Mutating a nanobody against Cmr5

The target is the CRISPR type III-B/RAMP module-associated protein Cmr5 from Thermoanaerobacteraceae.

Target sequence: MSDRESIKTTANDRAKFAYECVKKVCENQDEEFRKNYKSYSKKLMAMIKINGFGATLAFMKGSFQKKGGKAYKELYNNIDTWLKLRSCPVSSFYNNAEGRDMVEKVLSLESDSYRVITKEVMEFINWIRRFAEGMIMDD

Starting nanobody, numbered sequentially along the chain: EVQLVESGGGLVQPGGSLTLSCAASGFTSSNFDRAWYRQAPGKKRELVAYILPDGGTFYMKSVKGRFTISRDNAKNSVYLQMNSLRAEDTAVYYCAAVSYDILKRYWGQGTLVTVSS

Every structure and binding outcome described here is computed rather than measured.

Variant 1. Gly56His in the binder's CDR2 and Leu103His in its CDR3 add two imidazole rings. The starting design has no reliable pose, so the old contacts are unknown. With these mutations, binding is expected to decrease relative to the start, which remains the parent sequence. The histidines cannot be placed with confidence either.

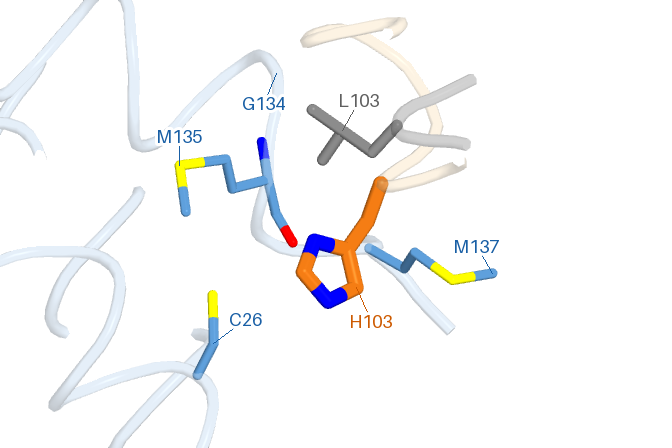
Leu103His near target Cys26, Gly134, Met135 and Met137, with the old side chain in gray overlaid on the new pose, the new one in orange and target residues in blue. Here and below, any dashes link polar atoms that lie close in one sampled model; the text follows the consensus of the predictions, so the two can differ.

Variant 2. Val98Glu and Leu103Phe exchange two aliphatic CDR3 residues, their partners unknown, for an acid and an aromatic ring. The prediction is a poorer binder than the parent sequence. No dependable pose emerges to explain why.

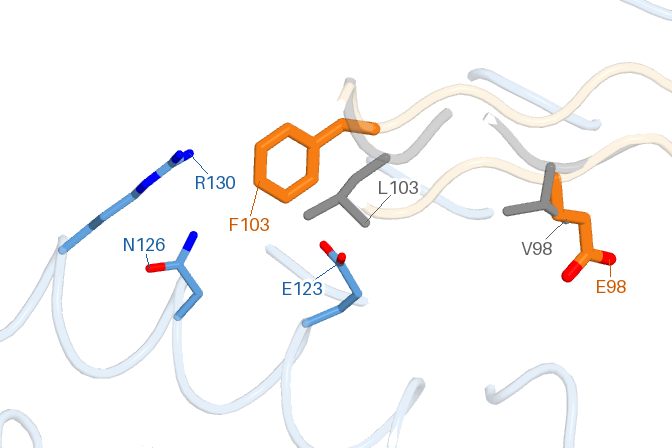
Leu103Phe and Val98Glu, shown with target Glu123, Asn126 and Arg130.

Variant 3. Leu52Ile moves a side-chain branch in CDR2 and Tyr100Trp enlarges a ring in CDR3, again at sites without known contacts. For binding, the pair is predicted to be harmful. The nanobody's placement stays uncertain.

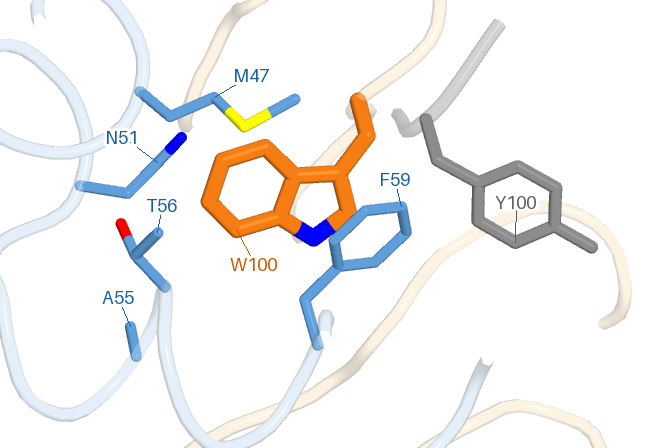
Tyr100Trp, shown with target Met47, Asn51, Ala55, Thr56 and Phe59.

Variant 4. Leu52Phe adds a ring to CDR2, while Arg105Thr removes a positive charge from CDR3. Binding is expected to fall below that of the parent sequence. Neither complex is modelled well enough to suggest a cause.

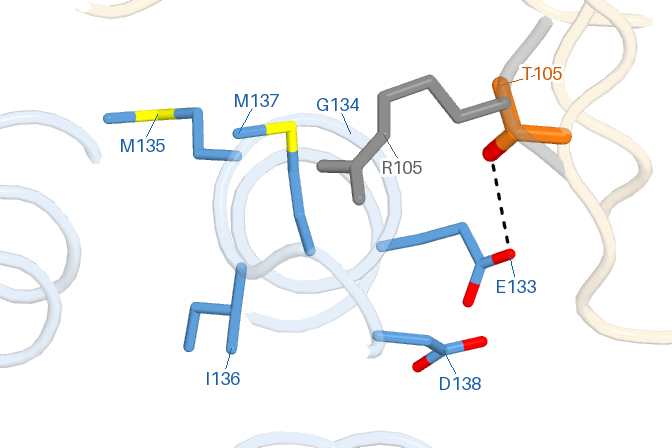
Arg105Thr beside the target stretch from Glu133 to Asp138.

Variant 5. Phe58Tyr adds a hydroxyl to a CDR2 ring whose contacts are undefined. This binder is predicted to be about on par with the parent sequence. Its pose remains unresolved, and the mutation is not kept.

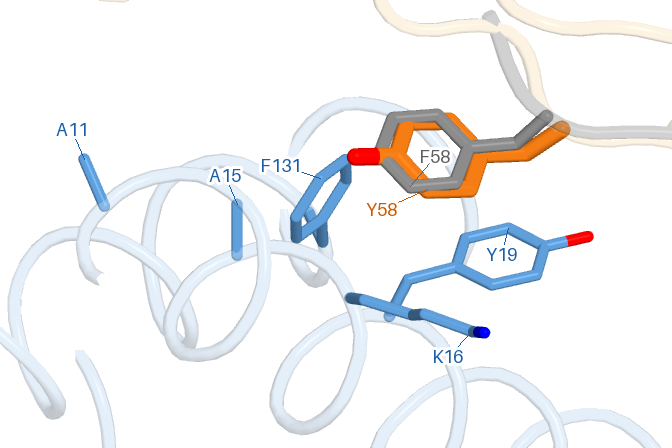
Phe58Tyr, shown with target Ala15, Lys16, Tyr19 and Phe131.

Variant 6. Thr57Gln lengthens a polar CDR2 side chain, and Tyr100Glu swaps a CDR3 ring for a carboxylate. The computed effect on binding is unfavorable. There are no trustworthy contacts to compare, before or after.

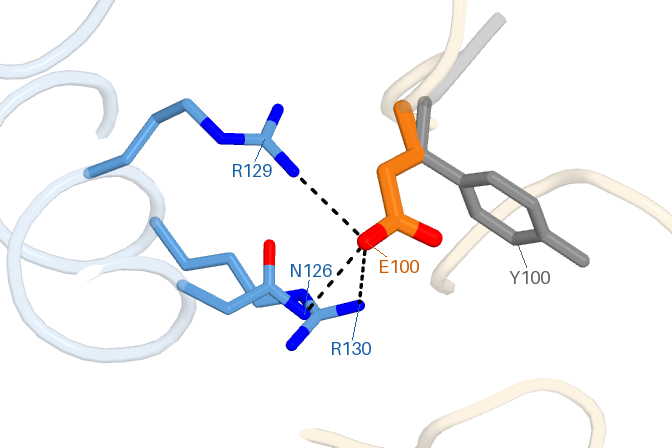
Tyr100Glu, shown with target Asn126, Arg129 and Arg130.

Variant 7. Tyr100Phe, Leu103Ile and Arg105Phe together make CDR3 more hydrophobic. With all three in place, binding is expected to weaken. The pose is still too uncertain to interpret, and the starting design remains the parent sequence.

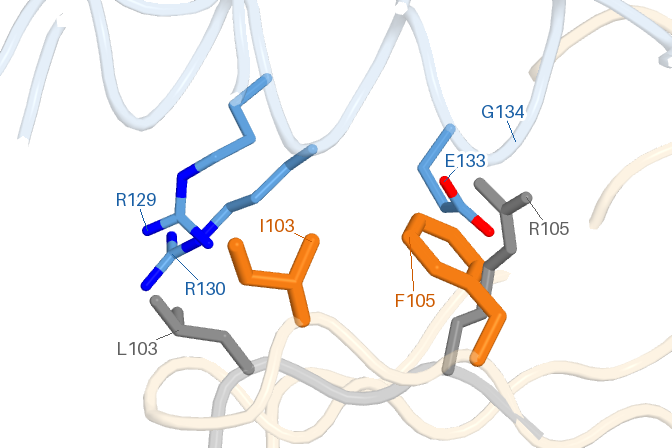
Arg105Phe and Leu103Ile, shown with target Arg129, Arg130, Glu133 and Gly134.

Variant 8. Phe58Tyr returns with Arg105Lys, which retains the positive charge but trades a guanidinium for an amine. Neither old residue has established contacts. The prediction is a better binder, and it becomes the parent sequence. In a pose that is now credible, Tyr58 rests against target Tyr19 and Phe131. Lys105 lies against target Gly134 and hydrogen-bonds to the backbone of target Glu133, Gly134 and Ile136, despite the like charge of target Lys38 nearby. Since Phe58Tyr alone makes little difference, the gain points to lysine, at least in the company of Tyr58. Its compact amine may suit the carbonyls exposed where the target helix ends.

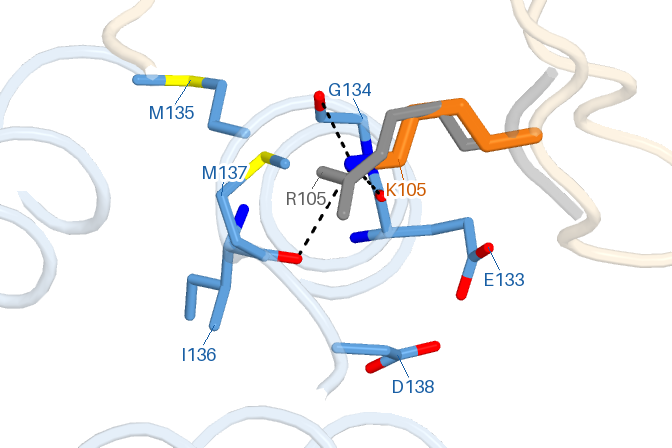
Arg105Lys beside the target stretch from Glu133 to Asp138.

Variant 9. Tyr100Thr and Leu103Ile alter CDR3, where the tyrosine contacts target Arg130 and the leucine contacts target Lys42, Arg129 and Glu133. The pair is predicted to benefit binding and is carried forward. Thr100 still meets target Arg130, Ile103 lies against target Arg129, Arg130 and Glu133, and binder Lys105 gains packing with that glutamate. The two β-branched residues may seat the loop better along these long side chains, though their contributions cannot be separated.

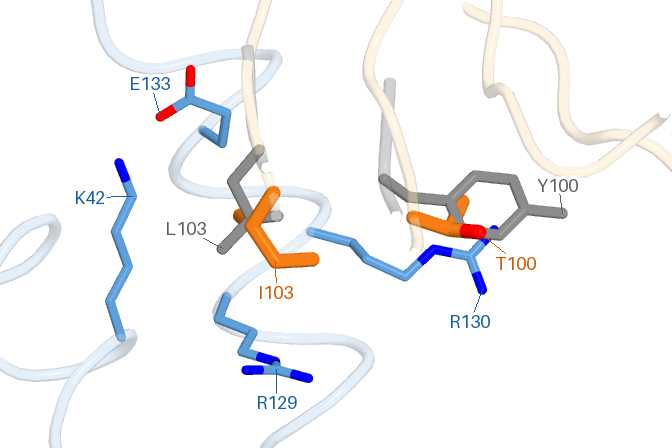
Leu103Ile and Tyr100Thr, shown with target Lys42, Arg129, Arg130 and Glu133.

Variant 10. Tyr58Arg puts a flexible cation in place of the CDR2 ring that touches target Tyr19 and Phe131. Binding is expected to drop sharply relative to the parent sequence. The complex is no longer modelled reliably, which suggests that this aromatic patch is poorly served by a charged chain.

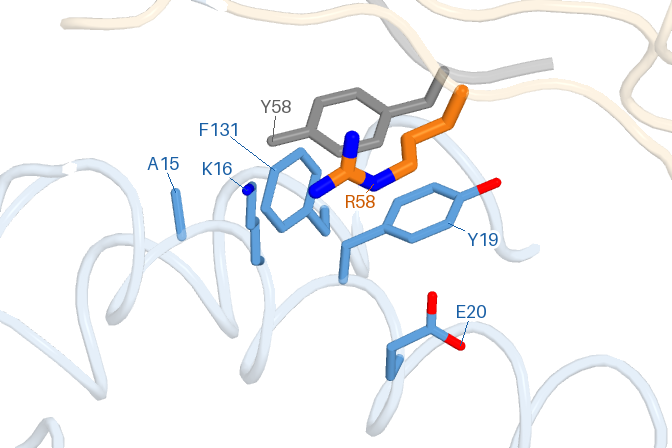
Tyr58Arg, shown with target Lys16, Tyr19, Glu20 and Phe131.

Variant 11. Arg34Ala in CDR1 accompanies Ser99Asp and Asp101Leu in CDR3. None of the old residues touches the target consistently. The result is a better predicted binder, and all three mutations join the parent sequence. The new residues also lack persistent contacts, although binder Tyr50 now reaches target Met135. An indirect effect on loop shape is possible, but the contacts do not establish a cause.

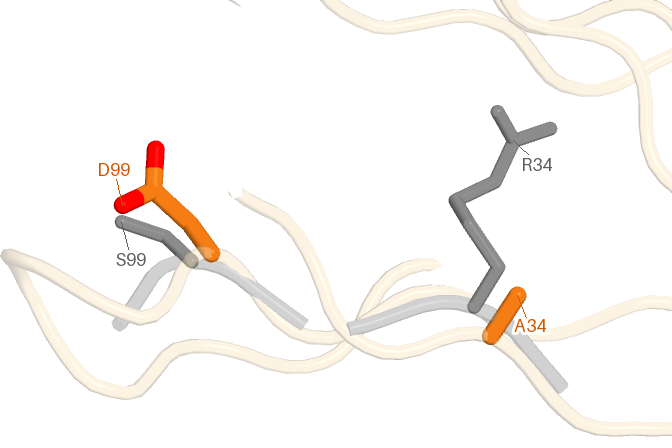
Arg34Ala and Ser99Asp, with no target residue close enough to be drawn.

Variant 12. Tyr58Trp enlarges the ring facing target Tyr19 and Phe131, while Lys105Phe replaces the lysine that hydrogen-bonds to the backbone of target Glu133 and Ile136. For binding, the combination is predicted to be very harmful, and it is dropped. No reliable pose remains. A phenyl ring cannot donate the amine's hydrogen bonds, a plausible cause, but this variant alone cannot assign blame.

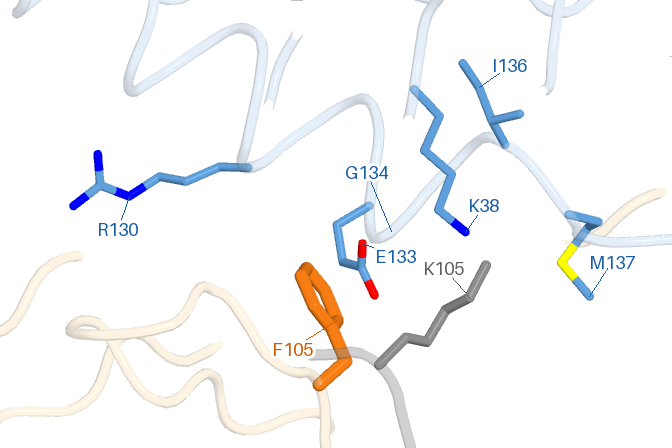
Lys105Phe, shown with target Lys38, Glu133, Gly134 and Ile136.

Variant 13. Pro53Tyr changes a CDR2 residue that only grazes target Arg130. With it come Ile103Tyr, at a site touching target Lys42, Arg129, Arg130 and Glu133, and Lys105Pro, opposite the end of the target helix. Binding is expected to be far weaker than for the parent sequence. The new contacts are undefined. Proline lacks both the amine and a backbone NH, and tyrosine may crowd position 103, but any of the three mutations could contribute.

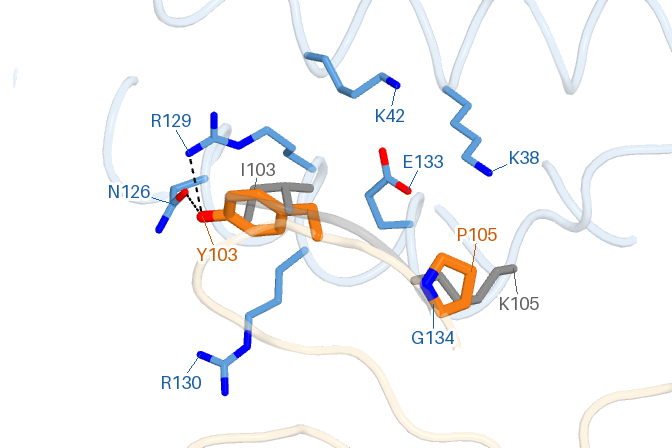
Ile103Tyr and Lys105Pro, shown with target Lys38, Lys42, Arg129, Arg130, Glu133 and Gly134.

Variant 14. Gly56Thr and Thr57Ala change adjacent CDR2 residues that make no lasting contact with the target. The variant is modelled as a better binder and becomes the parent sequence. Neither new residue engages the target steadily, so direct contacts do not explain the gain. Replacing glycine might restrain the loop leading to binder Tyr58.

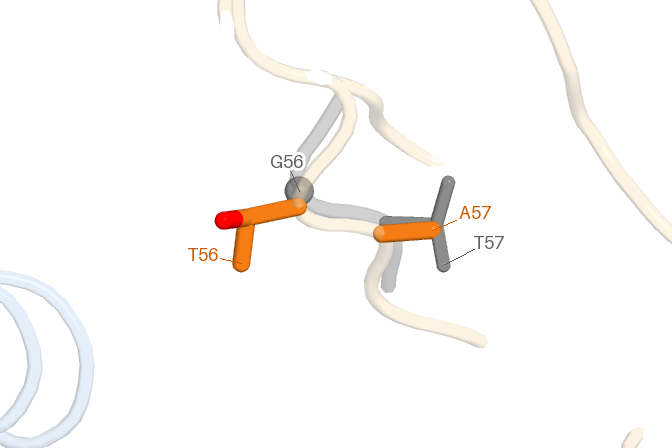
Gly56Thr and Thr57Ala, with no target residue near enough to appear.

Variant 15. Tyr58Trp, now alone, replaces the phenol lying against target Tyr19 and Phe131. Its computed effect on binding is favorable, and it is kept. Trp58 preserves both contacts and adds target Lys16, so the broader indole probably covers more of the patch. This implicates Lys105Phe in variant 12, although binder positions 56 and 57 have also changed since then.

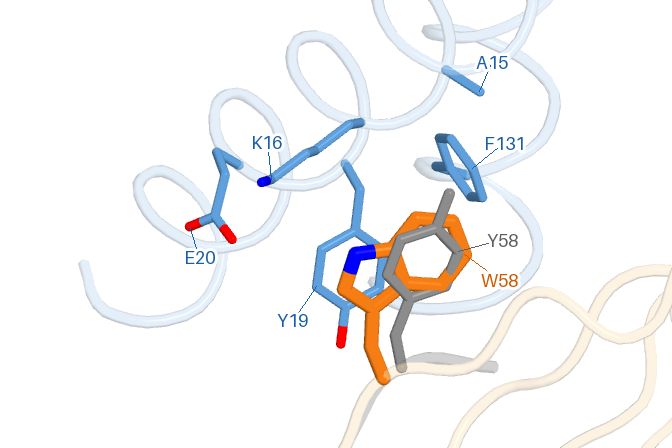
Tyr58Trp, shown with target Lys16, Tyr19, Glu20 and Phe131.

Variant 16. Tyr50Leu replaces a CDR2 ring that contacts target Phe131, Gly134 and Met135, and Lys105Val replaces the lysine that hydrogen-bonds to target Glu133. With both mutations, binding is expected to decrease greatly relative to the parent sequence. The pose becomes uncertain. Leucine offers no flat aromatic face and valine no side-chain donor, and either loss could matter.

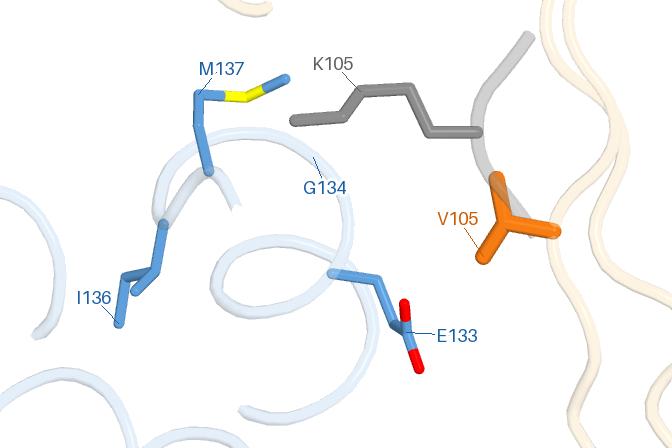
Lys105Val, shown with target Glu133, Gly134, Ile136 and Met137.

Variant 17. Tyr50Asn exchanges the same ring for a small amide, while Ile103Tyr enlarges the residue lying against target Arg129, Arg130 and Glu133. The prediction is a far poorer binder than the parent sequence. With no dependable pose, lost hydrophobic contact at position 50 and excess bulk at 103 remain conjectures.

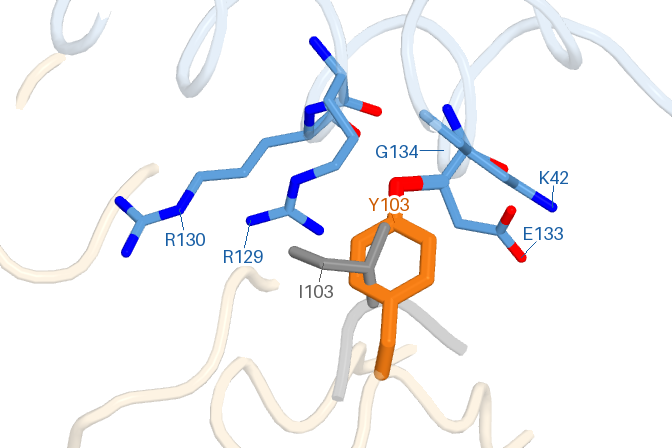
Ile103Tyr, shown with target Lys42, Arg129, Arg130, Glu133 and Gly134.

The best design overall is variant 15, which has a confidently modelled interface and is predicted to bind far better than the start. It carries Arg34Ala, Gly56Thr, Thr57Ala, Phe58Trp, Ser99Asp, Tyr100Thr, Asp101Leu, Leu103Ile and Arg105Lys.

Final sequence: EVQLVESGGGLVQPGGSLTLSCAASGFTSSNFDAAWYRQAPGKKRELVAYILPDGTAWYMKSVKGRFTISRDNAKNSVYLQMNSLRAEDTAVYYCAAVDTLIIKKYWGQGTLVTVSS

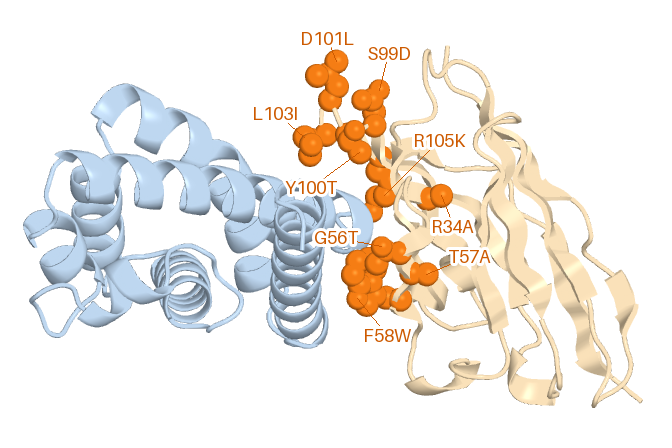
The whole final complex, with the target in pale blue, the binder in pale orange and side chains that differ from the start as orange spheres.

The predictions favor a binder that covers the target's hydrophobic patch with aromatic and aliphatic side chains. In CDR2, Trp58 meets target Lys16, Tyr19 and Phe131, Tyr50 spans target Phe131, Gly134 and Met135, and Leu52 touches target Trp127 and Phe131. The framework extends this surface, with Leu47 against target Met135 and Tyr37, Arg45 and Trp107 around target Met137. Tyr37 also hydrogen-bonds to the backbone of target Gly134.

Along the charged surface of target Arg129, Arg130 and Glu133, the favored design uses compact β-branched residues, Val98, Thr100 and Ile103, while its Asp33 forms a salt bridge with target Arg130. At binder position 105 the predictions favor lysine, whose amine reaches the target backbone at the helix end.

The clearest thing to avoid is arginine at binder position 58. The predictions also disfavor replacing Lys105 with a nonpolar residue, removing the ring at 50 and placing tyrosine at 103, although each of these is tested only alongside other mutations.